# Side-chain swaps in a nanobody against a DUF3606 protein

The target is a bacterial DUF3606 domain-containing protein. The site combines a stretch of beta strand, a helical surface and nearby loops, and the binder is a nanobody, a single antibody domain with three binding loops called CDRs.

Target sequence: MGSETETTTKVNKYKVERVEKTEAPDGMPEGNWHRYVIGQGSSRIEGLKTGTLKAVTQHAQTVAEDLNSRAGKGNSAYAARKRK

Starting nanobody: ELQLVESGGGLVQAGGSLTVSCAASGSTFSNYSMGWSRQAPGKERELVAEISSDGSLLYADTVKGRFTISRDNAKNTLYLQMNSLKPEDTAMYYCAASLRPAYRPEGFDYWGQGTQVTVSG

This is the structural model for those sequences.
């Protein structure tokens, strides 16, 4: 039992809320387009991707998982670039 | 290595429209996922929109329906069309790129210097 019970950040997780067939976005080629919505509390991200409903749903779940990963704040990559 | 230069920023009235552009050089543009991020004073940089090399799109909900990201691989240029602009859209807008979709600002590997967009009124 140590201090390993560290306070886990109980932030709202990104979740796939909806995946639905849609028309090609303006300026994009025709295709089997789907729109997906990923929510985090009151915030939403909308993606558009071609593929079957199943493939786009799997993609959306991967995006939500990536967004939920514990990437650090501070964005050191663009801070370093700014100094160059 | 990829070099990115933004242009097209400026002062615009609320409700107005503006297009910002990003010229890329130094590598094969079509292989990159490209995006726009913005940073207002005192706030963290946030992803606005991303267009992947396969044409997949991602938008923050705060700009959905108002902003359109697009790319022209023949001209090595990324665009952001901004309509129905609000004072809350005032920020420095940065072009960014990565070989894999970033989904968030820290996922990008290359950044431009930014172009200022100021929405008054």
């Amino acid at each position: 039992m140590g201090s390993e019970t560290e306070t886990t950040t109980k932030v709202n997780k990104y979740k796939v809320e909806r995946v639905e067939k849609t028309e090609a976005p303006d300026g994009m080629p025709e295709g089997n387009w789907h729109r997906y919505v990923i929510g985090q509390g009151s915030s939403r991200i909308e993606g558009l991707k071609t593929g079957t409903l199943k493939a786009v749903t799997q993609h959306a779940q991967t995006v939500a998982e990536d967004l939920n990963s514990r990437a650090g704040k501070g964005n050191s990559a663009y801070a370093a670039r700014k100094r160059k | 290595e990829l070099q990115l230069v933004e242009s097209g920023g400026g002062l615009v009235q609320a409700g107005g429209s503006l297009t910002v552009s990003c010229a890329a050089s130094g590598s094969t543009f079509s292989n990159y996922s490209m995006g726009w991020s913005r940073q207002a004073p005192g706030k963290e940089r946030e992803l606005v929109a991303e267009i992947s090399s396969d044409g997949s799109l991602l938008y923050a909900d705060t700009v959905k329906g108002r902003f359109t990201i697009s790319r022209d691989n023949a001209k090595n240029t990324l665009y952001l069309q901004m309509n129905s602009l609000k004072p809350e859209d005032t920020a420095m807008y940065y072009c960014a790129a990565s070989l894999r979709p970033a989904y968030r600002p820290e996922g990008f590997d290359y950044w431009g210097q930014g172009t200022q967009v100021t929405v008054s009124g």

Residues are numbered sequentially along each chain, not by an antibody scheme. All structures and binding effects described here come from computation rather than experiment.

At the start, CDR2 and the adjoining framework lie along the target strand, where binder L57, Y59 and D61 form backbone hydrogen bonds with target L48, E46 and R44. In CDR3, Y103 and R104 rest against the target helix. Each design is compared with the reference, the best design so far, which is initially the starting nanobody.

## D54I, P105L and D109W

Combining D54I in CDR2 with P105L and D109W in CDR3 is predicted to impair binding severely. Binder D54 forms a salt bridge with target K49, which isoleucine cannot do, while P105 and D109 have no consistent partner. The design cannot be placed reliably on the target. The lost charge pair is a plausible cause, but the three swaps cannot be separated.

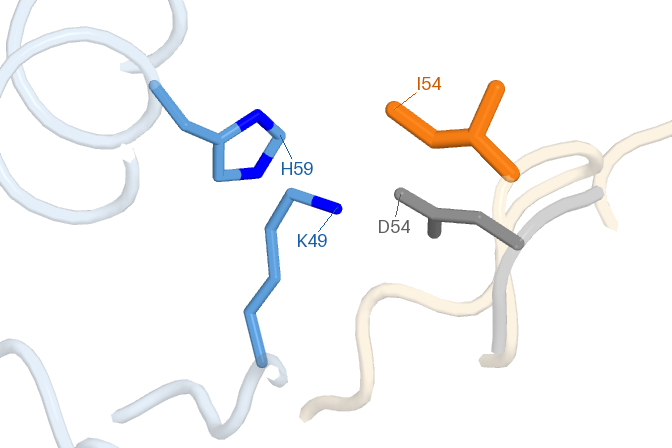
D54I near target K49 and H59, with the old side chain in gray, the new one in orange and target residues in blue. Throughout, dashed lines are the polar contacts of just the one model drawn; only those that persist from model to model count as bonds in the text.

## R104Y

With R104Y in CDR3, the nanobody is predicted to bind more weakly. The arginine lies against target L67, whereas the tyrosine finds no lasting contact and the binder shifts. A rigid ring may fit this spot less well than a flexible chain.

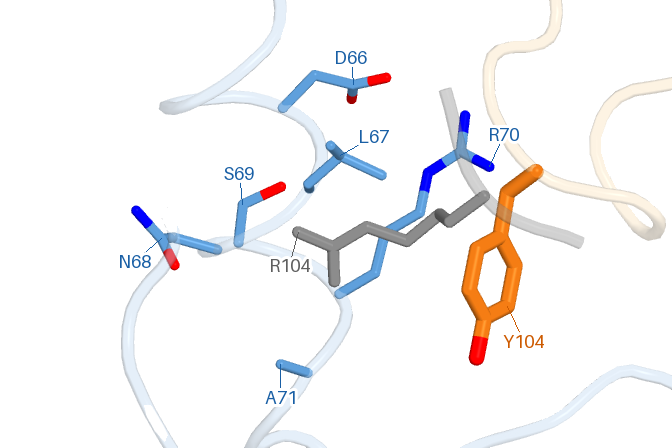
R104Y beside target residues D66 through A71.

## L57I

The CDR2 swap L57I is predicted to impair binding greatly. Binder L57 nestles against target P25 and L48 while its backbone pairs with L48, but with isoleucine no convincing complex emerges. Although the two side chains are isomers, isoleucine branches closer to the backbone, so shape probably matters here as well as hydrophobicity.

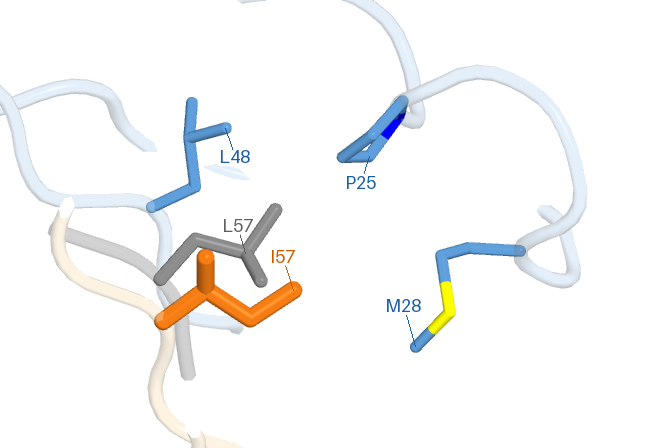
L57I with target P25, M28 and L48.

## S56W, F108E and D109L

A design carrying S56W in CDR2 and F108E and D109L in CDR3 is predicted to bind far more weakly. Only S56 has a steady partner beforehand, touching and hydrogen-bonding to target K49. Afterward, the binder's position is uncertain. Tryptophan may crowd the lysine, or moving a negative charge within CDR3 may disturb that loop.

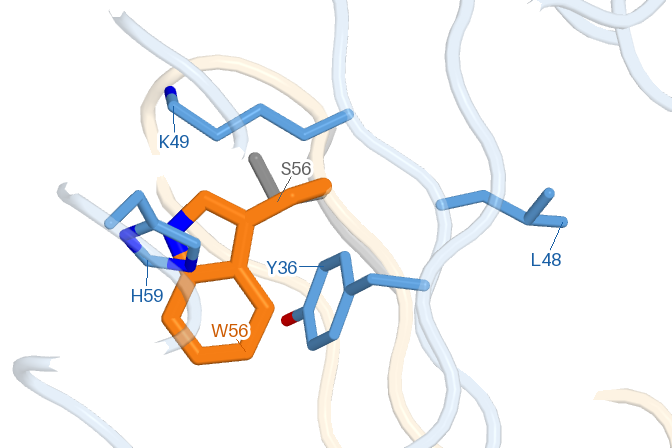
S56W among target Y36, L48, K49 and H59.

## L58I, S98G and E106A

Together, L58I in CDR2 and S98G and E106A in CDR3 are predicted to impair binding sharply. Binder L58 sits against target Y36 and I45, binder E106 grazes target N75, and S98 has no regular contact. The new design has no dependable placement. Altered packing on the strands or a loop loosened by glycine could each contribute.

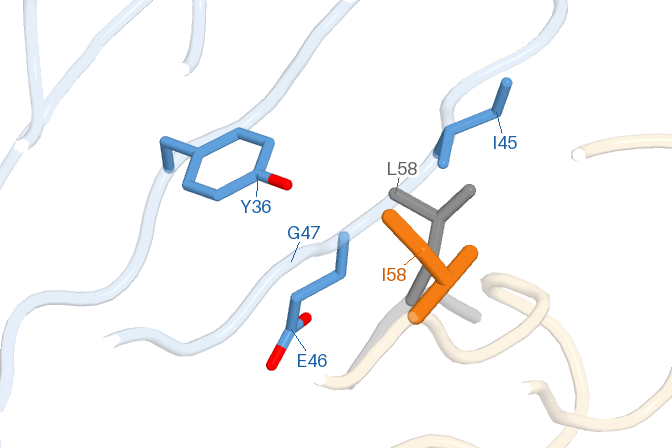
L58I with target Y36, I45, E46 and G47.

## E106P

E106P in CDR3 is predicted to improve binding, and this design becomes the reference. The glutamate only brushes target N75, and the proline only brushes target R70 and A80. The binder shifts, however: its L47 meets target Y78, its P105 meets target S69, and its R104 moves from target L67 to D66. Proline restricts the backbone, so the benefit may come from shaping the loop.

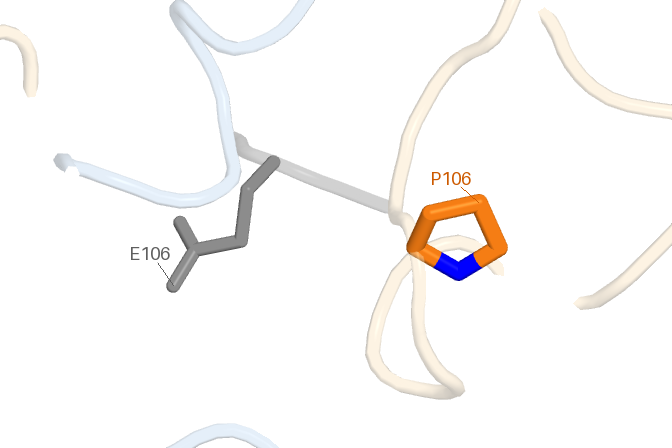
E106P, with the old binder laid onto the new pose and no target residue close enough to draw.

## S98A

Adding S98A in CDR3 gives a design predicted to bind much more weakly. Neither residue holds a contact with the target, yet the binder moves, and its R104, P105 and F108 lose their packing against target D66, S69 and Y78, respectively. The serine hydroxyl may support the loop from within.

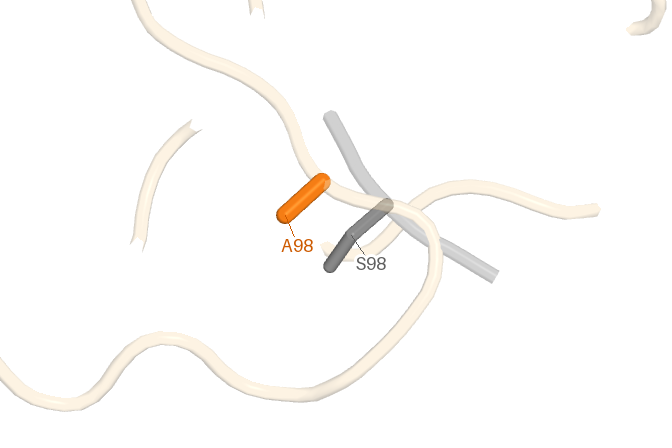
S98A, with no target residue near enough to show.

## L57E, Y103R and G107W

L57E in CDR2, joined by Y103R and G107W in CDR3, is predicted to impair binding heavily. In the reference, L57 covers target P25 and L48, Y103 spans target V63, D66 and L67, and G107 skims target R70. No reliable arrangement is found after the swaps. Charges on largely nonpolar patches and bulk in place of glycine are both possible liabilities.

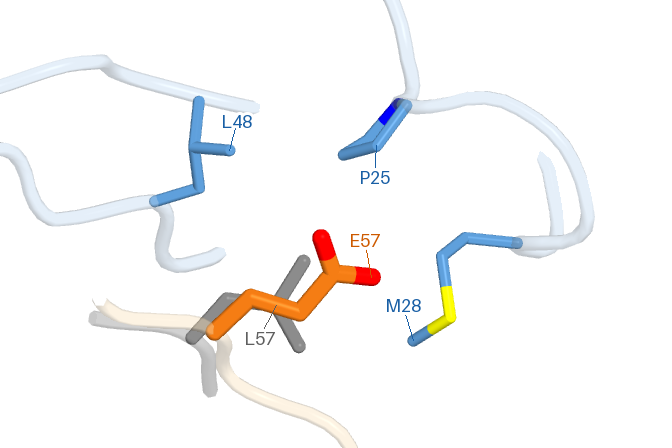
L57E laid onto the earlier design's pose, near target P25, M28 and L48.

## A102M

The CDR3 swap A102M is predicted to make the nanobody bind far more weakly. The alanine touches target Y78 while its backbone hydrogen-bonds to target R70. Methionine leaves the complex poorly defined, perhaps because its longer side chain does not fit where the loop approaches so closely.

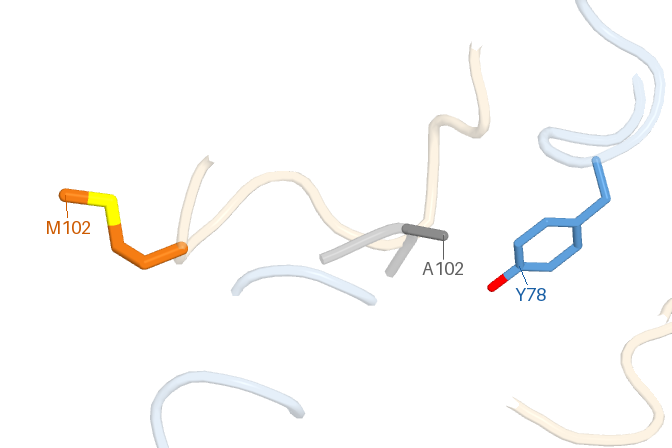
A102M laid onto the earlier design's pose, beside target Y78.

## R104N

R104N in CDR3 is predicted to impair binding markedly. The reference arginine lies against target D66 and forms a salt bridge with it, whereas the asparagine design has no trustworthy placement. Asparagine may simply be too short to reach the helix.

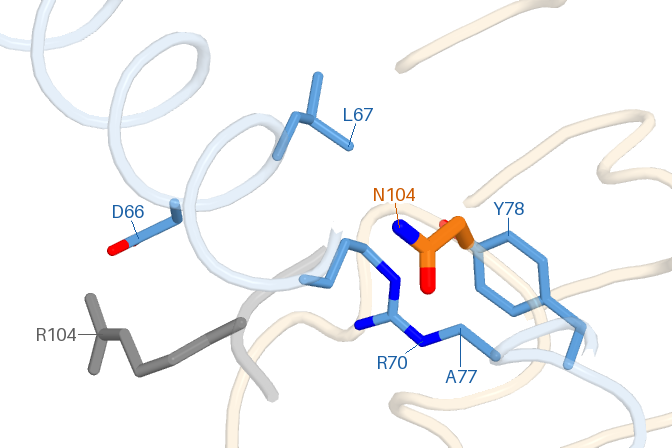
R104N laid onto the earlier design's pose, with target D66, L67, R70, A77 and Y78.

## L57F

With L57F in CDR2, the design is predicted to bind much more weakly. Phenylalanine keeps the leucine's contacts and also reaches target M28 and W33. Its neighbors pay a price: binder D54 trades its salt bridge with target K49 for a backbone hydrogen bond, S56 loses its hydrogen bond to that lysine, and L58 leaves target Y36. The larger ring seems to gain local contact at the expense of the wider CDR2 fit.

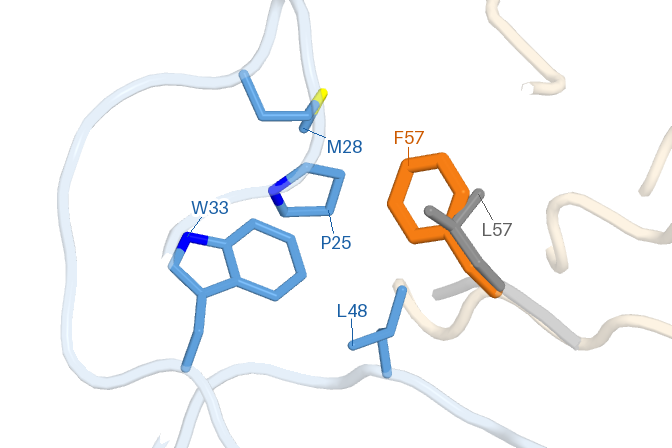
L57F with target P25, M28, W33 and L48.

## Y59K, Y103R and P106Q

The combination of Y59K in CDR2 with Y103R and P106Q in CDR3 is predicted to impair binding severely. Binder Y59 pairs with the backbone of target E46 and leans on target L48, Y103 covers the helix, and P106 lightly touches target R70 and A80. The altered binder cannot be positioned with confidence. Exchanging two rings for positive charges could be responsible, as could losing the proline's restraint.

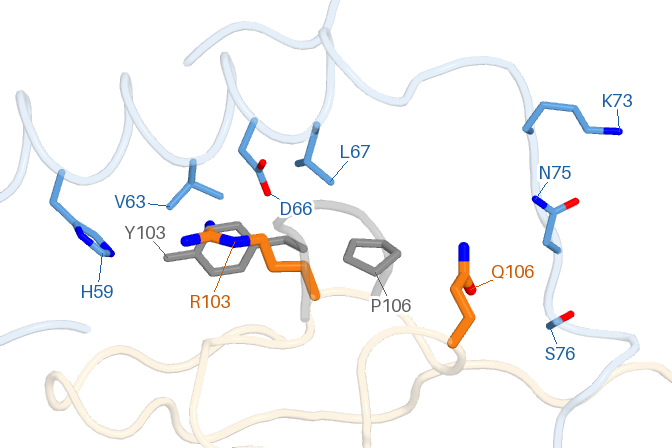
Y103R and P106Q, with target residues including V63, D66, L67 and N75.

## R100K, R104Q and F108Y

With R100K, R104Q and F108Y, all in CDR3, the nanobody is predicted to bind more tightly, and all three swaps join E106P in the reference. Position 104 gives up its salt bridge with target D66 and settles against target L67. Position 108 loses contact with target Y78, and position 100 has no steady partner before or after.

As the binder shifts, its L47, Y103 and P105 also part from target Y78, D66 and S69, respectively. These contacts do not readily explain the gain, and this comparison alone cannot credit any one swap.

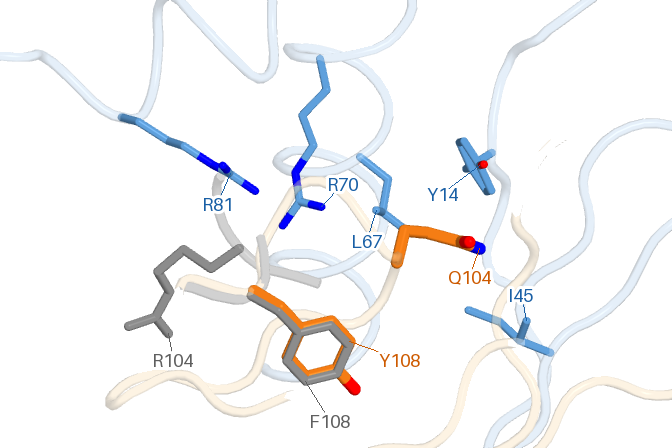
R104Q and F108Y, with the old binder laid onto the new pose, near target Y14, I45, L67, R70 and R81.

## Q104R

Restoring arginine through Q104R is predicted to impair binding greatly. Glutamine rests on target L67, whereas arginine now merely grazes target Y14. The reversal isolates position 104 and indicates that glutamine matters, at least alongside binder K100 and Y108.

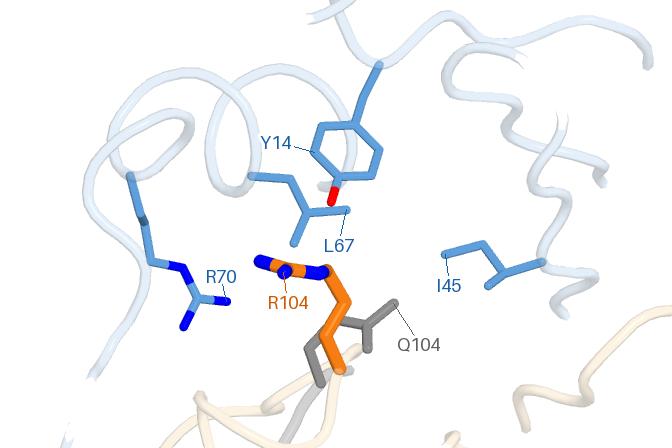
Q104R with target Y14, I45, L67 and R70.

## Q104Y

The Q104Y design is predicted to bind far more weakly. Tyrosine lies against target R70 instead of L67. Taken together, the swaps here suggest that glutamine offers a suitable reach, longer than asparagine but without the bulk of arginine or tyrosine.

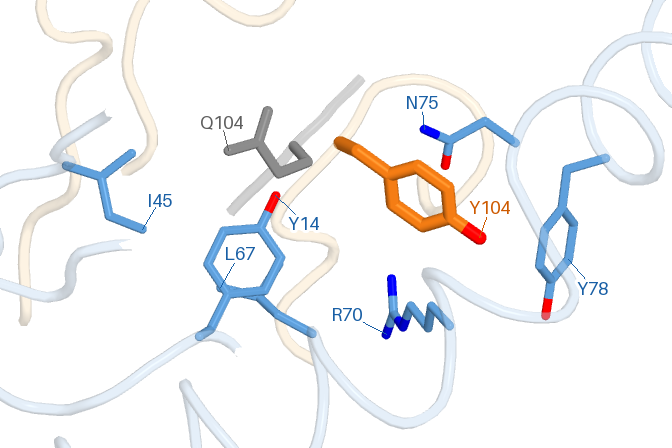
Q104Y with target residues including L67, R70, N75 and Y78.

## S33N

S33N in CDR1 is predicted to improve binding and is carried into the reference. Neither serine nor asparagine contacts the target consistently, but the backbone of binder P101 gains a hydrogen bond to target R70. The effect appears indirect, perhaps through the positioning of CDR3.

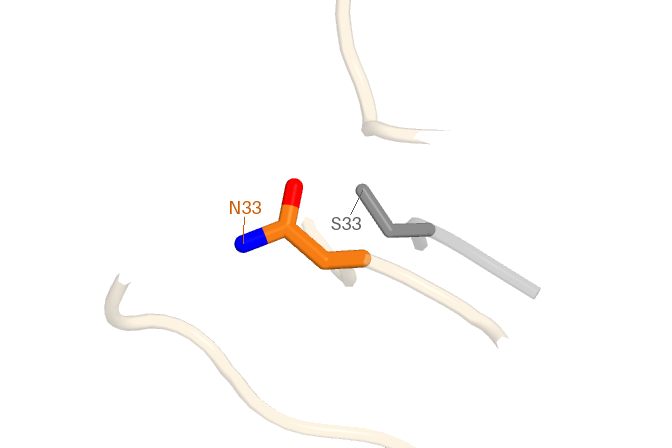
S33N, with no target residue close enough to appear.

## The design with S33N, R100K, R104Q, E106P and F108Y

The best design overall carries these five swaps. It is predicted to bind much more tightly than the starting nanobody, and its interface is modelled with confidence.

Final nanobody: ELQLVESGGGLVQAGGSLTVSCAASGSTFSNYNMGWSRQAPGKERELVAEISSDGSLLYADTVKGRFTISRDNAKNTLYLQMNSLKPEDTAMYYCAASLKPAYQPPGYDYWGQGTQVTVSG

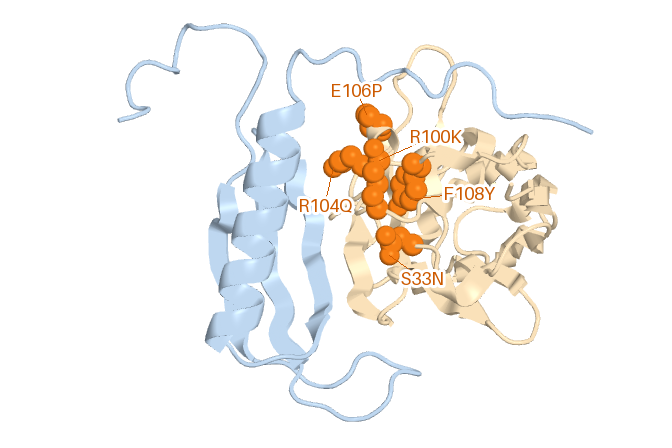
The whole final complex, with the target in pale blue, the binder in pale orange and side chains that differ from the start as orange spheres.

## What this target wants from a binder

Along the target strand, the predictions favor keeping the backbone pairing of binder L57, Y59 and D61. Position 57 prefers leucine to isoleucine or phenylalanine. Around it, the favored design retains acidic D54 and small, polar S56 at target K49, hydrophobic L58 on target Y36 and I45, and basic K64 opposite target E46, although none of these is tested alone. Elsewhere, framework W111 and G112 hold target R81.

At the helix, the predictions favor a small alanine at binder position 102, with the backbone at 101 and 102 hydrogen-bonding to target R70. They also favor a design with aromatic Y103 over target V63 and L67, and with glutamine at 104 against L67. Binder P106, S98 and N33 appear to support this arrangement largely by shaping the loop.

The swaps to avoid are added bulk at 57 or 102, loss of the hydroxyl at 98, and tyrosine, asparagine or a return to arginine at 104. Charges at 57 or 103 also look unpromising, though that evidence comes only from combined swaps.